# Mutating a minibinder against the VapC2 toxin

The target is VapC2, an antibacterial toxin protein from Actinomycetes.

Target sequence: MHLSTVTRLELGFSARSGDVGREAFGLPPLSLMPIEHLTPAMEDRAFEVQMLLADRGHHRAPSIPDLLIAATAEKVGLTVLAVDKDFDLIAEITGQPVEMLELV

Starting binder sequence: NNFFYFTILAPKEETPKSEKALRKILKGIEEAVEKYGKLSKDILMFYLMILGKVLPGYSAKELLKKADKMSEEEAREFLLKIVKKN

All structures and binding outcomes here are computational predictions, and none has been measured.

## Trial 1: Gly28→Phe and Leu39→Val

With Gly28→Phe and Leu39→Val, the binder ranks worse than the starting design, which remains the template, the best design so far. In helix 1, Phe28 presses against target Met1, Pro28, Pro29 and Leu32, where glycine only grazes the prolines. Loop residue Val39 loses leucine's faint contact with target Glu23 and Leu27. Either mutation could be responsible.

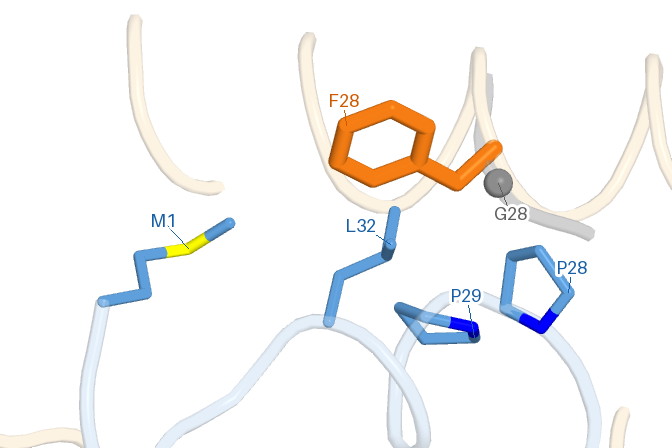
Gly28→Phe, with the old residue in gray, the new in orange, and target Met1, Pro28, Pro29 and Leu32 in blue. Throughout, dashed lines are the polar contacts of just the one model drawn; the description keeps to bonds found in a majority of the models.

## Trial 2: Leu22→Tyr

Leu22→Tyr ranks about level with the template and is not kept. Leucine in helix 1 rests on target Leu101 and Leu103, whereas tyrosine finds no lasting partner. The binder shifts and its Tyr5 reaches target Leu103, which may compensate.

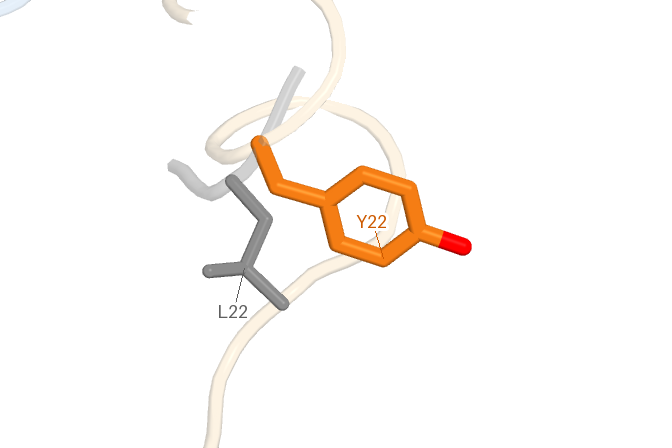
Leu22→Tyr, with the old binder overlaid on the new pose and no target residue close enough to draw.

## Trial 3: Thr7→Phe

Thr7→Phe comes out far behind in the prediction. This loop position keeps target Ile69 and Phe87, and adds Ala82, Asp84 and a backbone hydrogen bond to the target's own Thr7. However, binder Tyr5 loses target Val83 and Asp84, suggesting that the bulky ring displaces its neighbors.

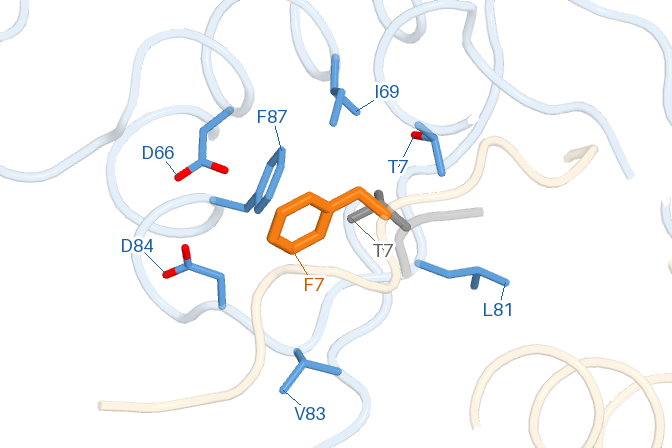
Thr7→Phe among target Thr7, Ile69, Val83, Asp84 and Phe87.

## Trial 4: Leu9→Ala and Leu39→Ala

Together, Leu9→Ala and Leu39→Ala rank far worse. In the binder's strand, Leu9 forms a backbone hydrogen bond with target His2 and nestles against Ser4, Ala73, Leu78 and Val80. Alanine loses that bond and much of the packing, and the pose moves. Since binder position 39 hardly meets the target either way, emptying this largely hydrophobic site is the likelier cause.

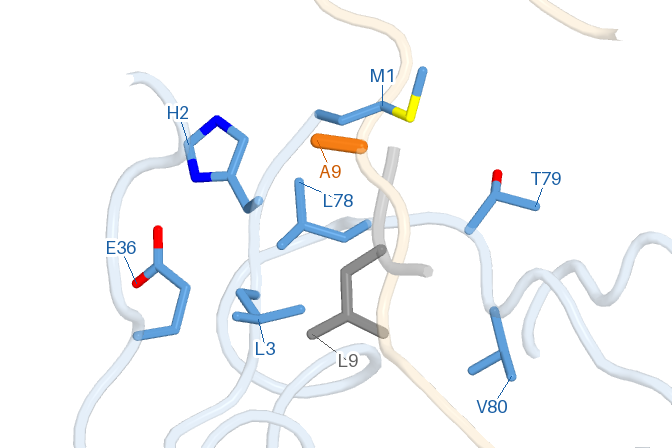
Leu9→Ala beside target Met1, His2, Leu78 and Val80.

## Trial 5: Ile43→Trp

Ile43→Trp comes out ahead in the prediction and enters the template. Isoleucine in helix 2 touches target Val20, Glu23 and Ala24. Tryptophan spreads across target Leu11, Ser14, Ala24, Phe25 and Leu30 and hydrogen-bonds to the Leu11 backbone. A broad ring with an NH donor plausibly suits this mostly nonpolar patch, although the binder also repositions, changing contacts elsewhere.

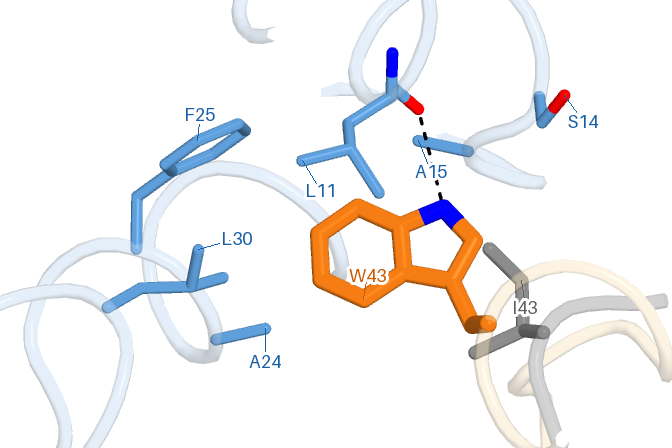
Ile43→Trp with target Leu11, Ser14, Ala24, Phe25 and Leu30, the old binder overlaid on the new pose.

## Trial 6: Ile25→Val

Ile25→Val ranks worse than the new template. Both side chains reach target Pro29 from helix 1, but in the mutant, binder Phe4 loses target Phe13 and binder Val54 loses target Met1. The shorter side chain may subtly change how the binder sits.

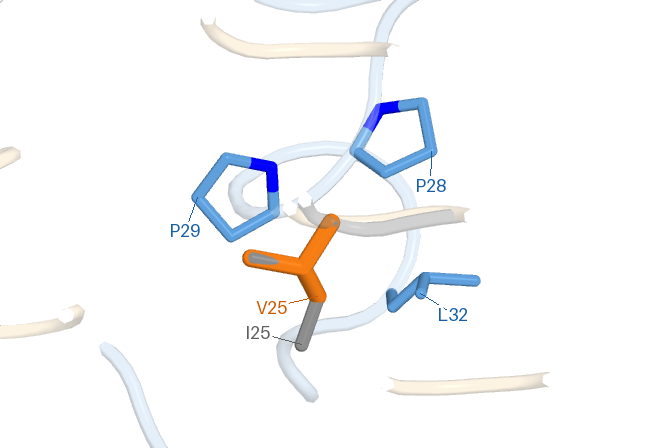
Ile25→Val near target Pro28, Pro29 and Leu32.

## Trial 7: Ala10→Ile and Trp43→Phe

Combining Ala10→Ile with Trp43→Phe leaves the ranking about unchanged, so the template stands. Ile10 preserves the strand's backbone hydrogen bond to target Thr79 and adds packing there. Phe43 gives up target Ser14, Phe25 and the bond to Leu11. A gain and a loss may cancel, though neither is tested alone.

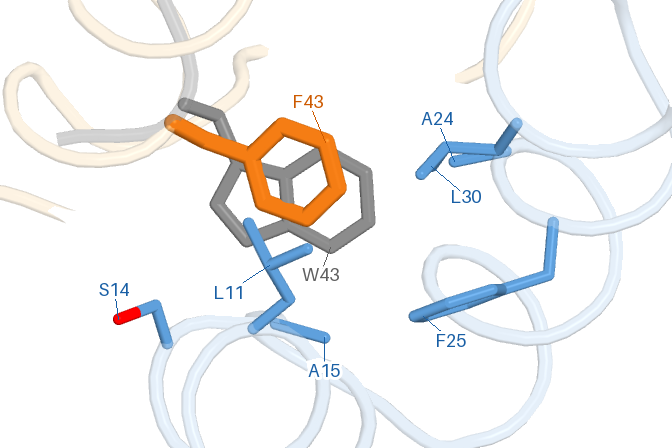
Trp43→Phe facing target Leu11, Ser14, Ala24, Phe25 and Leu30.

## Trial 8: Phe4→Leu and Lys17→Tyr

The loop mutations Phe4→Leu and Lys17→Tyr roughly tie with the template and are set aside. Leu4 loses phenylalanine's contact with target Phe13. Tyr17 lies against target Met1, which lysine only brushes, and hydrogen-bonds to its backbone, perhaps making up the difference.

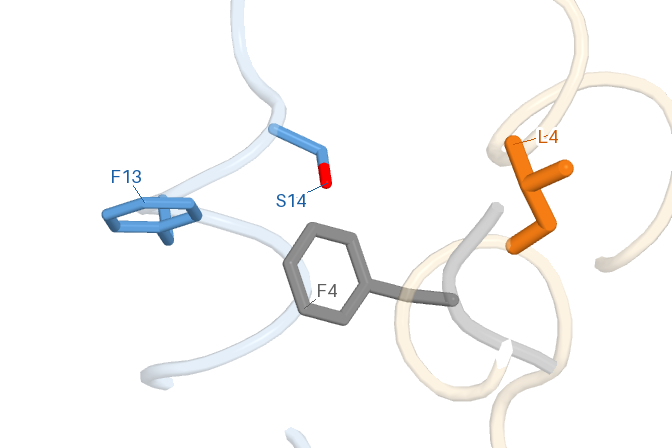
Phe4→Leu with target Phe13 and Ser14.

## Trial 9: Thr7→Ala and Trp43→Phe

The prediction puts Thr7→Ala with Trp43→Phe behind the template. Binder position 7 trades target Ile69 for Phe87. Phe43 again cannot bond to the target's Leu11 backbone, and binder Asp42 loses its hydrogen bond to target Ser14. Both bonds also disappear in trial 7, so the different outcome could reflect Ala7 or the absence of Ile10.

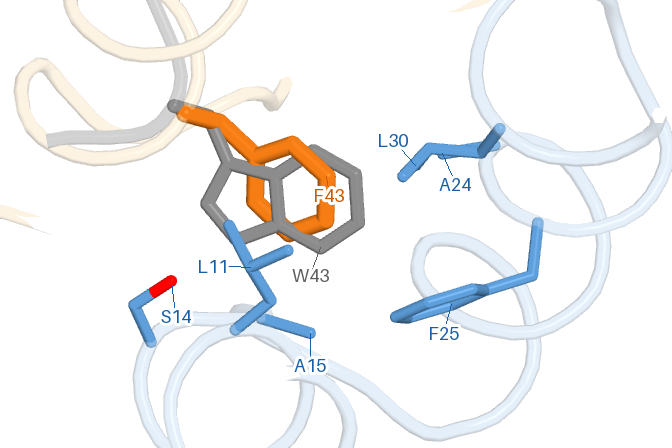
Trp43→Phe amid target Leu11, Ala15, Ala24 and Leu30.

## Trial 10: Tyr36→Ser and Lys61→Gln

Tyr36→Ser with Lys61→Gln ranks better, and both are carried forward. In a loop, Ser36 gives up tyrosine's hydrogen bond and packing with target Glu23 and just skims Val20. In helix 3, Gln61 retains lysine's contacts with target Leu101 and Glu102 and adds a hydrogen bond to the Glu102 backbone. That bond is a plausible benefit, but the two effects cannot be separated.

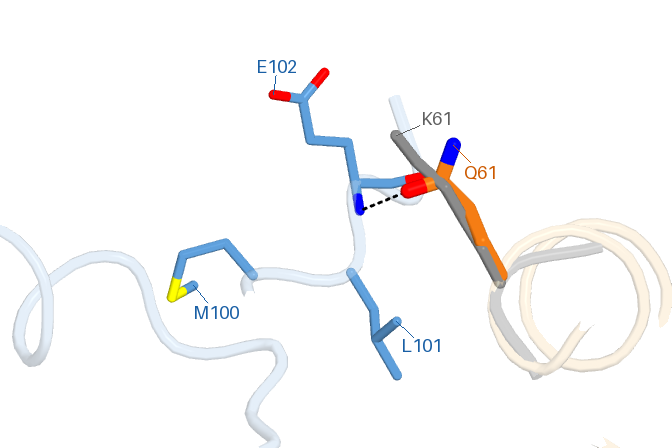
Lys61→Gln alongside target Met100, Leu101 and Glu102.

## Trial 11: Tyr5→Leu and Leu64→Gly

Tyr5→Leu plus Leu64→Gly falls far behind in the prediction. Loop residue Tyr5 lies against target Val83 and Leu103, and leucine holds neither. Gly64 loses most of leucine's contact with that same Leu103, and glycine may also loosen helix 3. Both mutations thus strip cover from one hydrophobic patch.

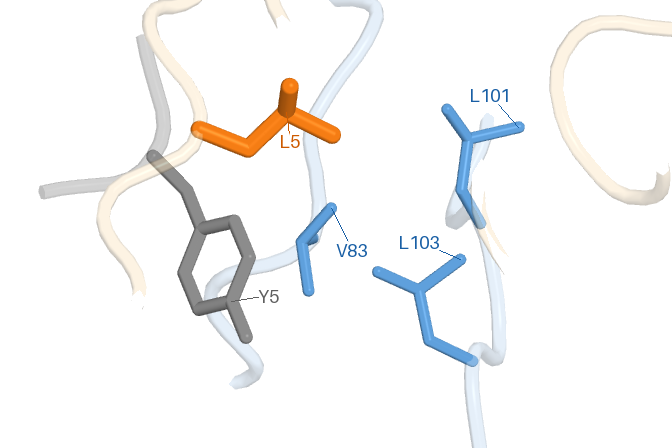
Tyr5→Leu near target Val83, Leu101 and Leu103.

## Trial 12: Ser36→Leu

Ser36→Leu makes no real difference to the ranking, and serine stays. Leucine extends a light touch on target Val20 into packing with Val20, Glu23 and Ala24, while binder Lys35 loses target Glu23. As with the earlier tyrosine, more contact here brings no evident advantage.

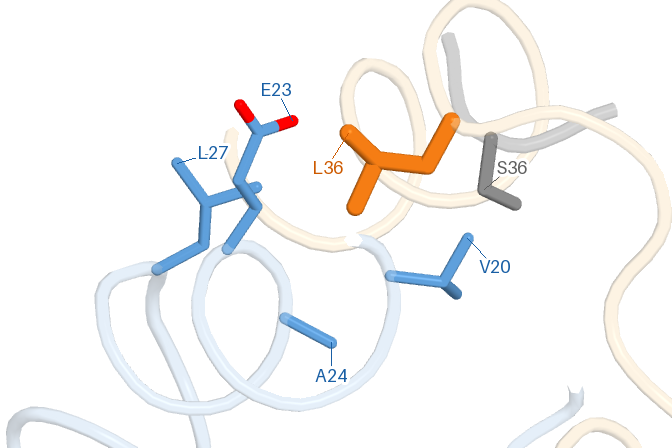
Ser36→Leu beside target Val20, Glu23, Ala24 and Leu27.

## Trial 13: Ala10→Ile and Leu64→Gln

With Ala10→Ile and Leu64→Gln, the design comes out ahead in the prediction and becomes the template. Ile10 again adds packing against target Thr79 while keeping the backbone bond, and its branched side chain suits a strand. Gln64 replaces leucine's firm contact with target Leu103 by glancing ones with Val83, Leu101 and Leu103. Ile10 offers the clearer explanation, but the gain belongs to the pair.

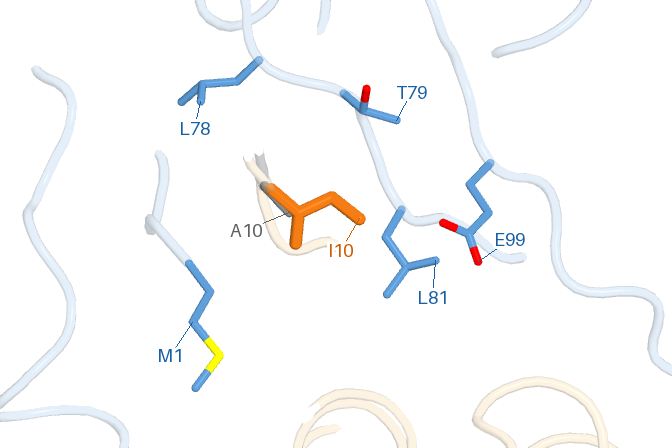
Ala10→Ile with target Met1, Leu78, Thr79 and Leu81.

## Trial 14: Phe4→Tyr and Asp42→His

Phe4→Tyr with Asp42→His ranks worse. Tyr4 loses phenylalanine's contacts with target Glu10 and Phe13, while His42 in helix 2 touches target Ser14 without aspartate's hydrogen bond. Similar losses appear in the level outcomes of trials 7 and 8, so neither is clearly decisive alone.

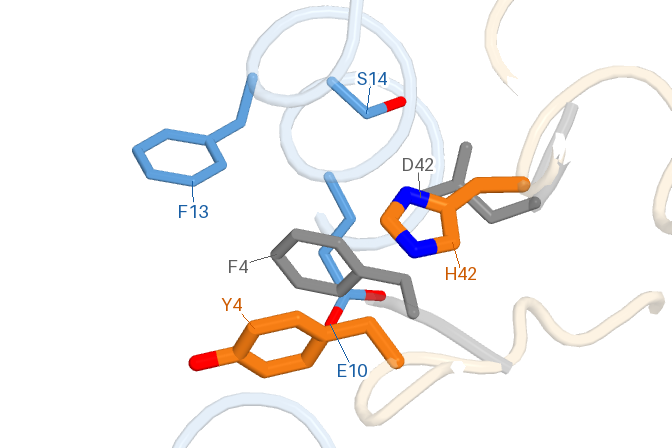
Phe4→Tyr and Asp42→His with target Glu10, Phe13 and Ser14.

## Trial 15: Lys35→Glu

Lys35→Glu comes out about even and is not adopted. Lysine in helix 1 scarcely reaches target Glu23, and glutamate puts a like charge near it. Any repulsion seems small, perhaps because water screens the charges.

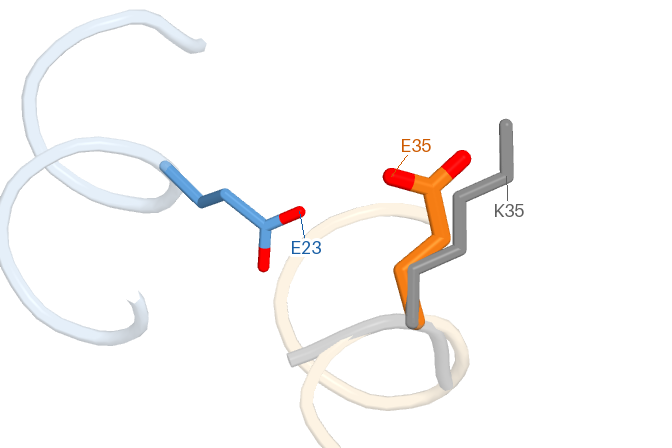
Lys35→Glu near target Glu23.

## Trial 16: Phe6→Arg and Gly28→Leu

The binder carrying Phe6→Arg and Gly28→Leu ranks far worse. In the template, loop residue Phe6 sits against target Thr7, Glu10 and Leu11, and Gly28 grazes target Leu27 and Pro28. The mutant cannot be placed reliably, so its contacts are unknown. Swapping a packed ring for a charge may be costly, as may bulk at position 28, also present in trial 1.

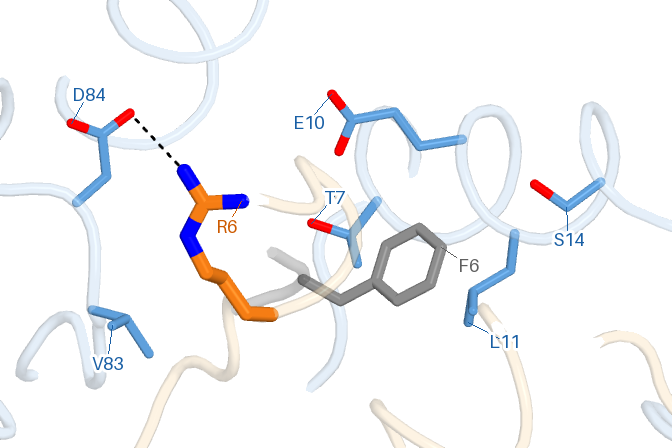
Phe6→Arg with target Thr7, Glu10, Leu11 and Ser14.

## Trial 17: Thr7→Asn and Lys24→Glu

The ranking holds about steady with Thr7→Asn and Lys24→Glu, and neither is kept. Asn7 retains target Val80 and Phe87 but loses Ala82 and threonine's hydrogen bond to target Thr7. Glu24 in helix 1 meets target Pro28 just as lysine does. Neither that bond nor the positive charge appears essential.

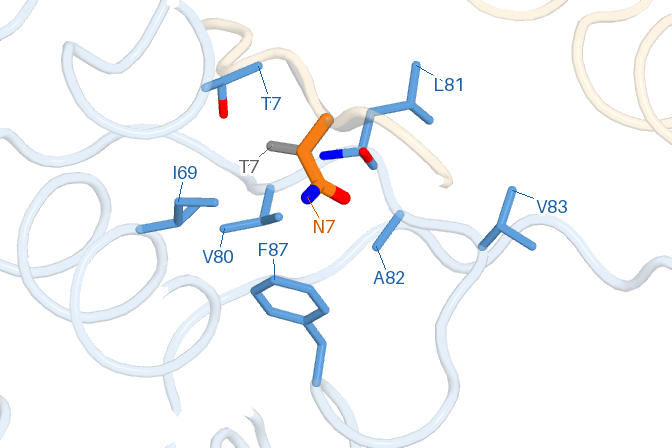
Thr7→Asn among target Thr7, Val80, Ala82 and Phe87.

## Trial 18: Asn2→Asp and Lys38→Glu

Asn2→Asp and Lys38→Glu, both in loops, come out about level, leaving the template unchanged. Glu38 forms a salt bridge with target Arg16, which lysine hardly contacts, while Asp2 loses asparagine's contact with target Phe13. These changes may offset each other, or the bridge may simply add little.

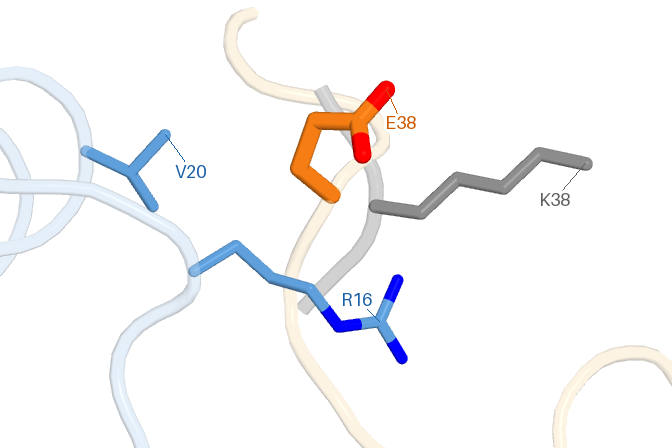
Lys38→Glu beside target Arg16 and Val20.

## What VapC2 wants from a binder

The best design is the template from trial 13, carrying Ala10→Ile, Tyr36→Ser, Ile43→Trp, Lys61→Gln and Leu64→Gln. It ranks far better than the start, and its interface is predicted with confidence.

Final binder sequence: NNFFYFTILIPKEETPKSEKALRKILKGIEEAVEKSGKLSKDWLMFYLMILGKVLPGYSAQELQKKADKMSEEEAREFLLKIVKKN

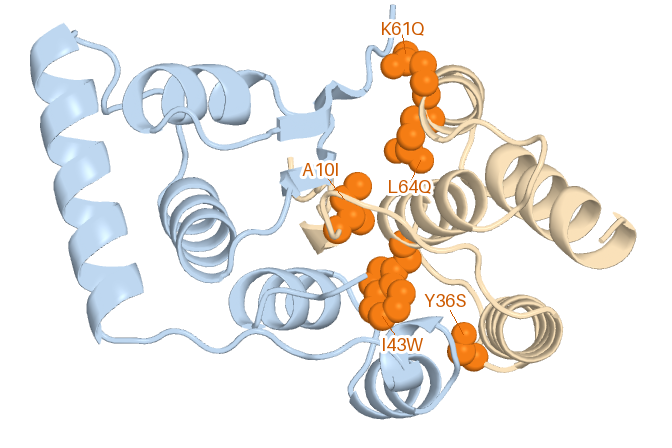
The final complex, with the target in pale blue, the binder in pale orange and the side chains that differ from the start as orange spheres.

The predictions favor a hydrophobic strand at binder positions 8 to 10, its backbone bonded to target Leu81, His2 and Thr79, with leucine filling the site at position 9. In the preceding loop, they favor aromatic Tyr5 and Phe6, followed by a compact polar residue such as threonine or asparagine.

Among the helices, the clearest preference is tryptophan at binder position 43, covering the target patch around Leu11, Phe25 and Leu30 while bonding to the backbone. Isoleucine is preferred to valine at position 25, against target Pro29. Binder Gln61, bonded to the backbone of target Glu102, has support only from paired mutations, as do Ile10, Ser36 and Gln64.

The predictions disfavor a bulky ring at binder position 7. Paired mutations also caution against shrinking Leu9, replacing the rings at 5 and 6, enlarging Gly28 and placing glycine at 64. Extra packing or charge pairing near target Arg16, Val20 and Glu23 brings no clear predicted benefit.